The target is Bacterial regulatory helix-turn-helix s, AraC family protein, from Gammaproteobacteria.

Target sequence: MPPYIDEITDLVRKQIAYLLHQGEPTIEQLAERLNYSRRTLQRRLTEAGTNFRKELNIVRYELAKSYLKDPRLQIVEIALLLGYAEHSPFTRAYKEWSGKTPQQAREEMNN

Starting nanobody binder, numbered sequentially along its chain: DVQLQASGGGSVQAGGSLRLSCVASQNVSSFFELGWYRQVPGSQRERVALIEGRSISYAGSVEGRFTISRDNAKNSIYLQMNNLKPEDSAVYYCRAIRFLTYWGQGTQVTVSS

Predicted starting complex, target first:
């Protein structure tokens, strides 16, 4: 088990989840919170076999599944909580990740 | 939490085939990414094959010879390895990503000429 790889991605994912409460995160904001330069953060992620966009999508997917369990949240509201400006990019991304639209996934959770 | 159990390794002659299996303790459809890595002693682990959503990718050295697949009903992923070469000899690991990254224990593949 490569402990440095797991340790950096764990920190990154936690900070992305925090930053999503404030809108779509940038790599500059993430680097600042981790006390890295942008260049250092990008290098560390590359060494771990990943990148900022991928880590953002990992967090978005996990949070999306959690938000979909709450029937009071409309799909457009979930998209905004995940840092999307509009609901259609969220719908496309979720379908790519899961094979189902957010609405289909919600229906399966309620059974 | 999440446990991954890899199996199916063994010894074969060059040109032979093996099928690796990785069984997850939780639903494999919930993971952002599933894949296989391999490691030769003294080297870093290298990517072999990944499933990310509906997309599949392979390392160039194995493309056309290896096939990754997923069986949601059995909570498993597989690596079908055909036309094996001595340079494919390694410990093979499955990996899964949700919010955290999880690794299985390795299974040894040995290809003799």

All structures and binding effects described here are computed predictions, not experimental measurements.

## Variant 1

What does Phe32→Tyr + Phe99→Tyr do to the starting binder? Phe32 rests against target Asn57, Ile58, Tyr61 and Trp97, and Phe99 against target Arg13, Lys14, Val59 and Glu62.

Prediction: The pair is strongly disfavored by the calculation. Tyr32 adds contact with target Lys54, and Tyr99 hydrogen-bonds to the backbone of target Arg13 and Lys14. Burying the hydroxyls may cost more than these bonds repay.

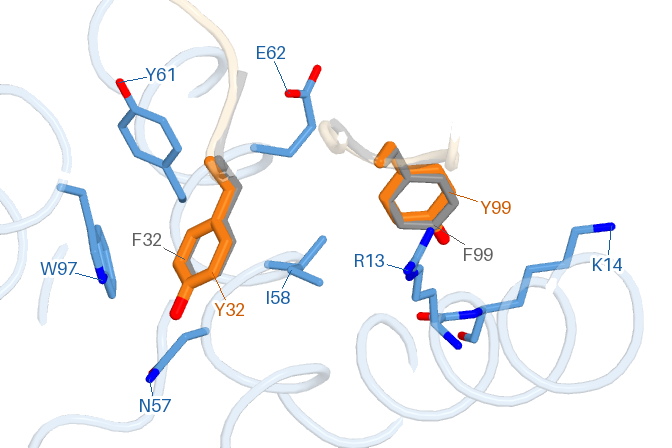
Phe32→Tyr + Phe99→Tyr, with old side chains gray, new ones orange, and target residues, including Arg13, Ile58 and Tyr61, blue. These views use one predicted model apiece and draw its polar contacts as dashes; only those that persist from model to model count as bonds in the text.

## Variant 2

How does Ser30→Ala + Phe99→Glu compare with the start? In CDR1, Ser30 hydrogen-bonds through its backbone to target Lys65; in CDR3, Phe99 lies against target Val59 and Glu62.

Prediction: Computed affinity falls. Ala30 keeps the backbone bond, but Glu99 loses packing against target Arg13, Lys14 and Val59. Its charge is also probably repelled by target Glu62.

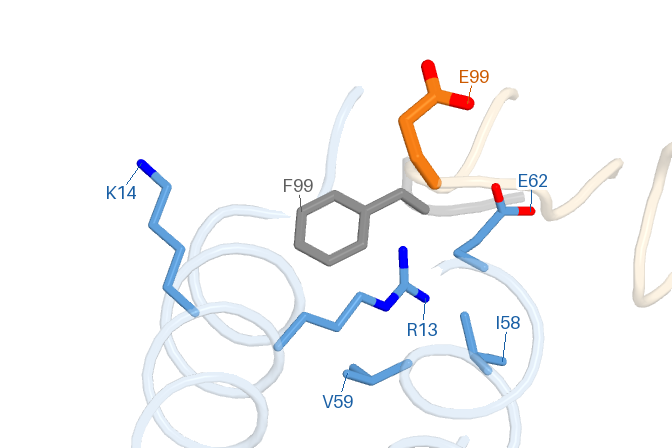
Phe99→Glu beside target Arg13, Val59 and Glu62.

## Variant 3

What follows from Ser30→Ala + Gly53→Leu? Ser30 has its backbone bond to target Lys65, while Gly53, in CDR2, only grazes target Glu96 and Trp97.

Prediction: The pair is computed to be favorable and becomes the current lead. Ala30 retains the bond, and Leu53 settles against target Tyr61 and Trp97. Binder Arg54 gains contact with target Glu96 and Ser98, and Phe32 trades target Trp97 for Lys54. Covering the aromatic patch plausibly helps, though neither replacement is tested alone.

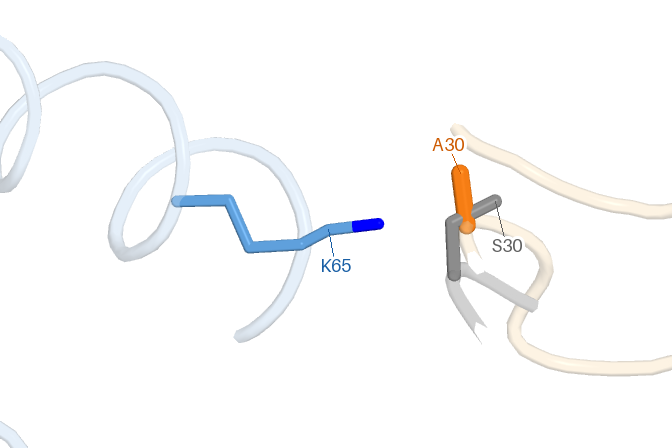
Ser30→Ala beside target Lys65.

## Variant 4

What happens with Leu53→Phe, where the binder's leucine meets target Tyr61 and Trp97?

Prediction: There is a large predicted loss, and the binder cannot be placed reliably on the target. The rigid ring may not fit where leucine does, but there are no dependable contacts to confirm this.

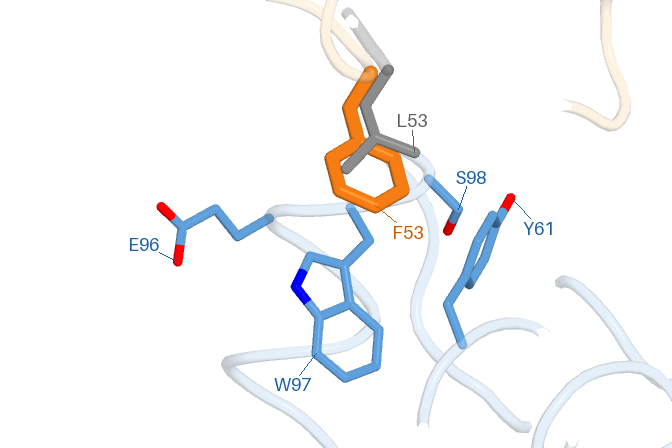
Leu53→Phe beside target Tyr61 and Trp97.

## Variant 5

How does Phe32→Tyr + Glu52→Tyr fare? Phe32 touches target Lys54, Asn57, Ile58 and Tyr61, and Glu52, in CDR2, forms a salt bridge with that lysine.

Prediction: The variant is far inferior by the score. Tyr32 keeps the same neighbors, but Tyr52 merely leans on the lysine, and binder Leu53 loses target Tyr61. The missing charge pair may matter, as may the hydroxyl at position 32, shared with variant 1.

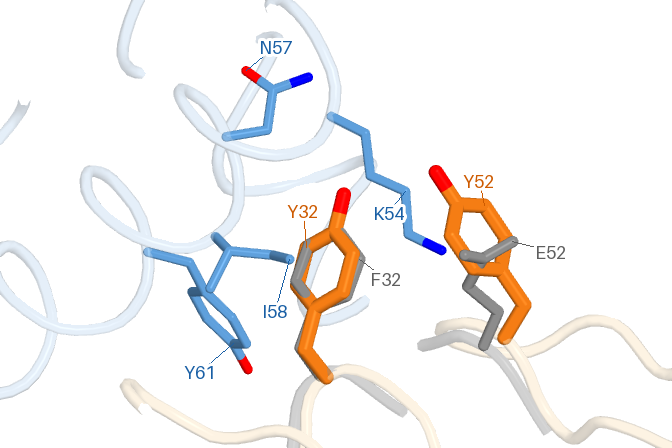
Phe32→Tyr + Glu52→Tyr beside target Lys54, Asn57, Ile58 and Tyr61.

## Variant 6

What is the effect of Leu53→Gly + Phe99→Leu? Leu53 covers target Tyr61 and Trp97, and Phe99 now touches target Arg13, Lys14, Ala17 and Val59.

Prediction: Modelled affinity falls sharply. Gly53 leaves the aromatic patch almost untouched, binder Arg54 loses target Glu96 and Ser98, and Leu99 packs only against target Val59 and Glu62. Reduced packing at either site could be responsible.

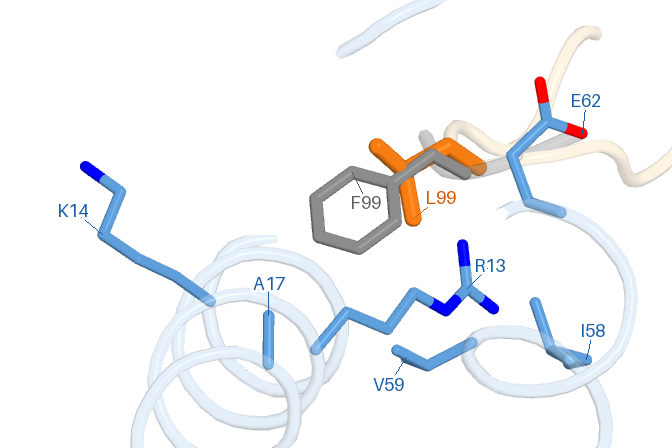
Phe99→Leu beside target Arg13, Val59 and Glu62.

## Variant 7

What comes of Ala30→Asp + Phe99→Met? Ala30 bonds through its backbone to target Lys65, and Phe99 occupies the site around target Arg13 and Val59.

Prediction: The result is a predicted gain, and both replacements enter the current lead. Asp30 keeps the backbone bond, Met99 touches target Arg13, Val59, Glu62 and Leu63, and binder Thr101 gains contact with target Asp6 and Asp10. Flexible methionine may fit more closely, and aspartate may suit the nearby lysine, but their contributions cannot be separated.

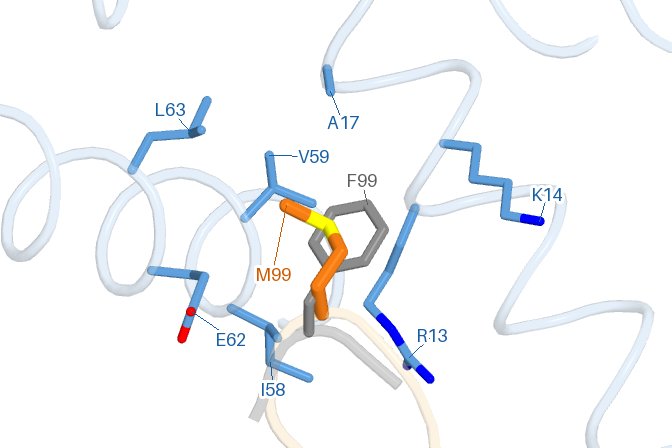
Phe99→Met beside target Arg13, Val59, Glu62 and Leu63.

## Variant 8

Does Leu100→Thr matter, given that this CDR3 leucine rests on target Asp10?

Prediction: Computed affinity is essentially unchanged, so the current lead stays. Thr100 only brushes target Asp10 and Arg13. Binder Asp30 gains a salt bridge to target Lys65, while binder Arg95 and Arg98 lose theirs to target Asp6 and Glu62; these shifts may offset one another.

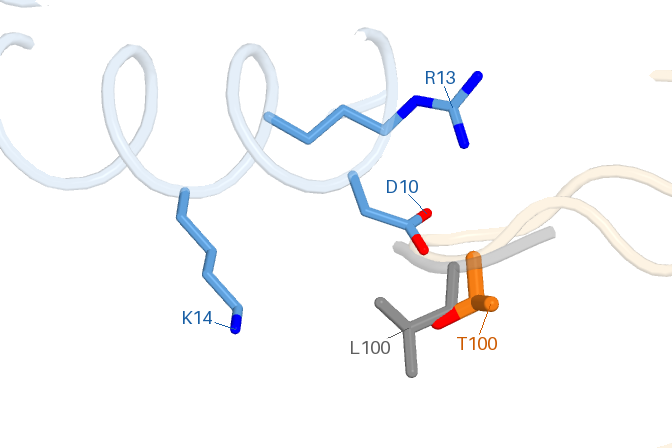
Leu100→Thr beside target Asp10, Arg13 and Lys14.

## Variant 9

How does the binder respond to Phe32→Gly? The CDR1 ring lies against target Lys54, Asn57, Ile58 and Tyr61.

Prediction: The replacement is computed to be highly unfavorable. Gly32 makes no lasting contact with the target. This single change suggests that the ring anchors the binder on the helix, although glycine may also loosen the loop.

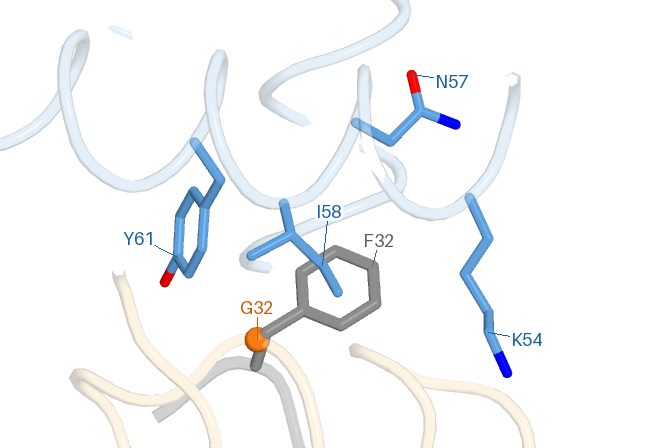
Phe32→Gly beside target Lys54, Asn57, Ile58 and Tyr61.

## Variant 10

What about Asp30→Gln + Phe31→Asn in CDR1? Asp30 has a backbone bond to target Lys65, which Phe31 scarcely reaches.

Prediction: The calculation strongly disfavors the pair. No dependable binding arrangement emerges, so contacts cannot explain the result.

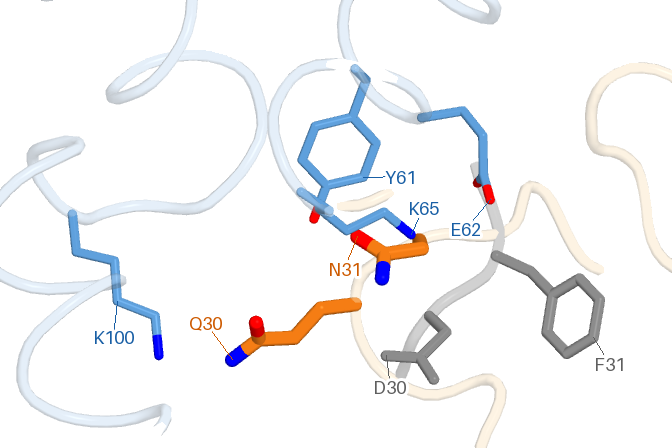
Asp30→Gln + Phe31→Asn laid onto the earlier design's pose, beside target Tyr61, Glu62 and Lys65.

## Variant 11

What does Met99→Ile change? The binder's methionine touches target Arg13, Val59, Glu62 and Leu63.

Prediction: The variant is inferior by the score. Ile99 keeps a backbone bond to target Arg13 but no longer packs against that residue or Leu63, and binder Arg54 loses its bond to target Glu96. The shorter, branched side chain probably lacks methionine's reach.

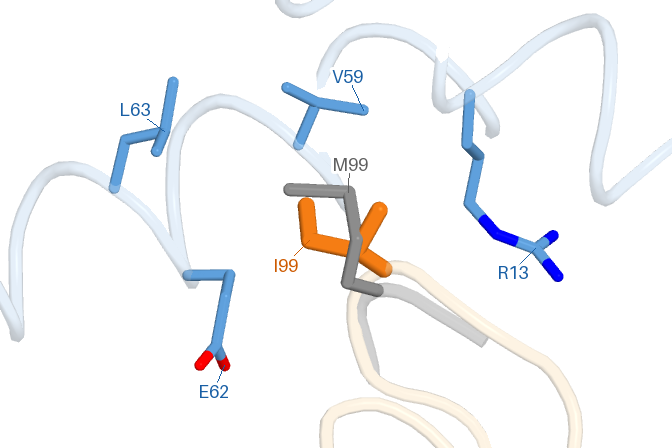
Met99→Ile beside target Arg13, Val59, Glu62 and Leu63.

## Variant 12

How does the charge reversal Arg98→Glu play out? This CDR3 arginine forms a salt bridge with target Glu62 and sits near the positive target Lys65.

Prediction: The two designs are about level by the score, and Arg98 stays. Glu98 faces a like charge in target Glu62, while binder Asp30 gains a salt bridge to target Lys65. With opposite charges nearby, either side chain probably meets both attraction and repulsion.

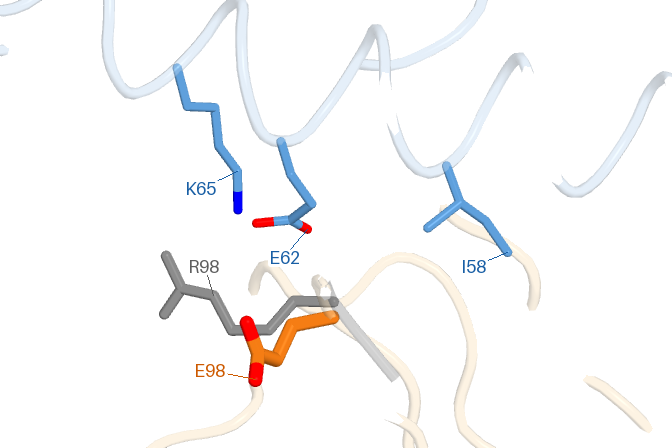
Arg98→Glu beside target Ile58, Glu62 and Lys65.

## Variant 13

What results from Arg54→Tyr in CDR2? The arginine hydrogen-bonds to the backbone of target Glu96 and touches target Gly99.

Prediction: The predicted loss is large. Tyr54 lies against target Trp97, Ser98 and Gly99 and bonds to the Gly99 backbone, so local contacts do not readily explain it. The cost may lie partly in CDR3, which loses salt bridges to target Asp6 and Glu62 and a hydrogen bond to target Asp10.

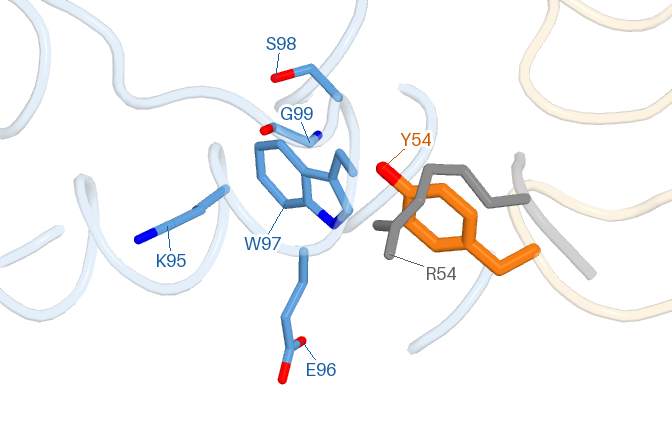
Arg54→Tyr beside target Glu96, Trp97, Ser98 and Gly99.

## Variant 14

Where does Phe31→Asp + Met99→Ala leave the binder? Phe31 grazes target Lys65, and Met99 contacts target Arg13, Val59, Glu62 and Leu63.

Prediction: Computed affinity falls steeply, and the model finds no reliable placement. Alanine may leave methionine's site unfilled, but the new charge at position 31 could also contribute.

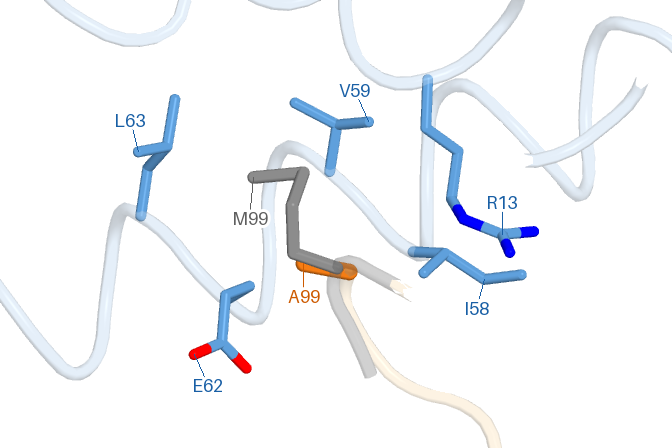
Met99→Ala laid onto the earlier design's pose, beside target Arg13, Val59 and Leu63.

## Variant 15

How does Arg54→Glu + Ile97→Tyr compare? Binder Arg54 bonds to the backbone of target Glu96, and Ile97, in CDR3, sits against target Ile58.

Prediction: The pair is computed to be very unfavorable, and the bound arrangement is uncertain. Glutamate cannot donate arginine's hydrogen bond, and tyrosine may crowd the helix; either could account for the result.

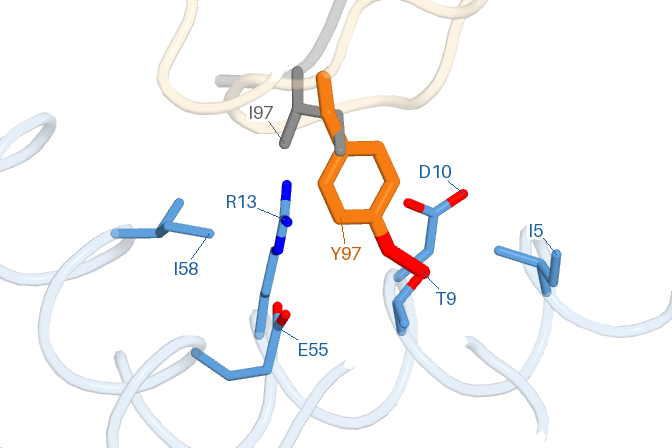
Ile97→Tyr beside target Thr9, Arg13, Glu55 and Ile58.

## Variant 16

What does Phe31→Ala do, where the binder's ring makes only glancing contact with target Lys65?

Prediction: The variant is favored by the calculation and becomes the current lead. Ala31 hardly touches target Tyr61, but binder Asp30 gains a backbone bond to it, plus packing and a salt bridge with target Lys65. Removing the ring may let CDR1 sit closer, outweighing CDR3's lost salt bridges to target Asp6 and Glu62.

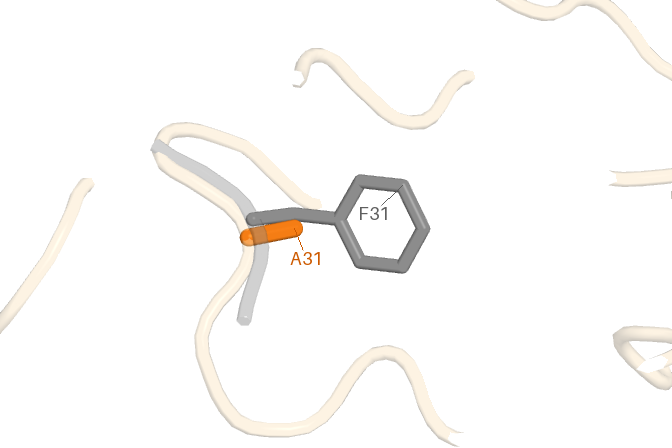
Phe31→Ala, with no target residue close enough to be drawn.

## Variant 17

What is the effect of Arg54→Gly? The binder's arginine bonds to the backbone of target Glu96 and lies along target Ser98 and Gly99.

Prediction: Modelled affinity falls, so Arg54 stays. Gly54 has no persistent target contact, which suggests that the long side chain's bonding and packing are useful.

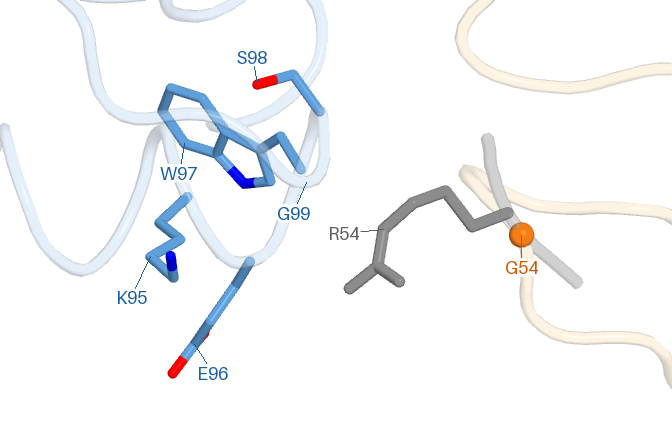
Arg54→Gly beside target Glu96, Ser98 and Gly99.

## What the predictions favor

The best design overall is variant 16, far superior to the start by the score and with a confidently predicted interface. It carries Ser30→Asp + Phe31→Ala + Gly53→Leu + Phe99→Met.

Final sequence: DVQLQASGGGSVQAGGSLRLSCVASQNVSDAFELGWYRQVPGSQRERVALIELRSISYAGSVEGRFTISRDNAKNSIYLQMNNLKPEDSAVYYCRAIRMLTYWGQGTQVTVSS

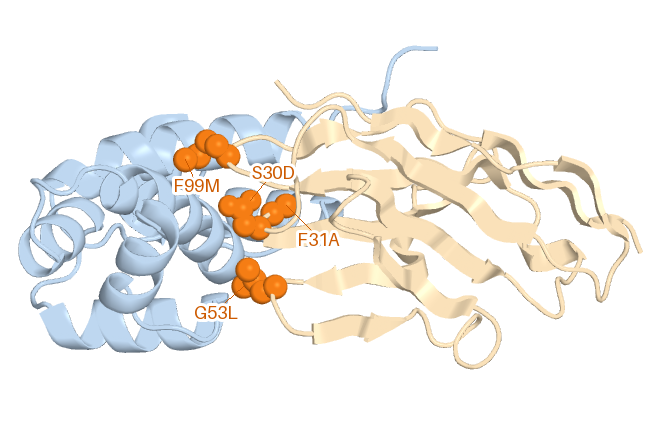
The final complex, with the target pale blue, the binder pale orange and side chains that differ from the start as orange spheres.

The predictions favor nonpolar side chains along the target's helical face: binder Phe32 against target Ile58 and Tyr61, Leu53 against Tyr61 and Trp97, Ile97 against Ile58, and a flexible Met99 reaching Val59 and Leu63.

Around these, the favored design uses polar partners: binder Asp30 for target Lys65, Glu33 and Glu52 for target Lys54, Arg54 for the target Glu96 backbone, and Thr101 for target Asp10 and Arg13. Small alanine is preferred to phenylalanine at binder position 31, while position 98 tolerates glutamate and 100 tolerates threonine.

Single replacements in the binder argue against glycine at 32 or 54, phenylalanine at 53, tyrosine at 54 and isoleucine at 99. Paired replacements suggest, less firmly, avoiding tyrosine at 32, 52, 97 or 99, and acidic or very small side chains at 99.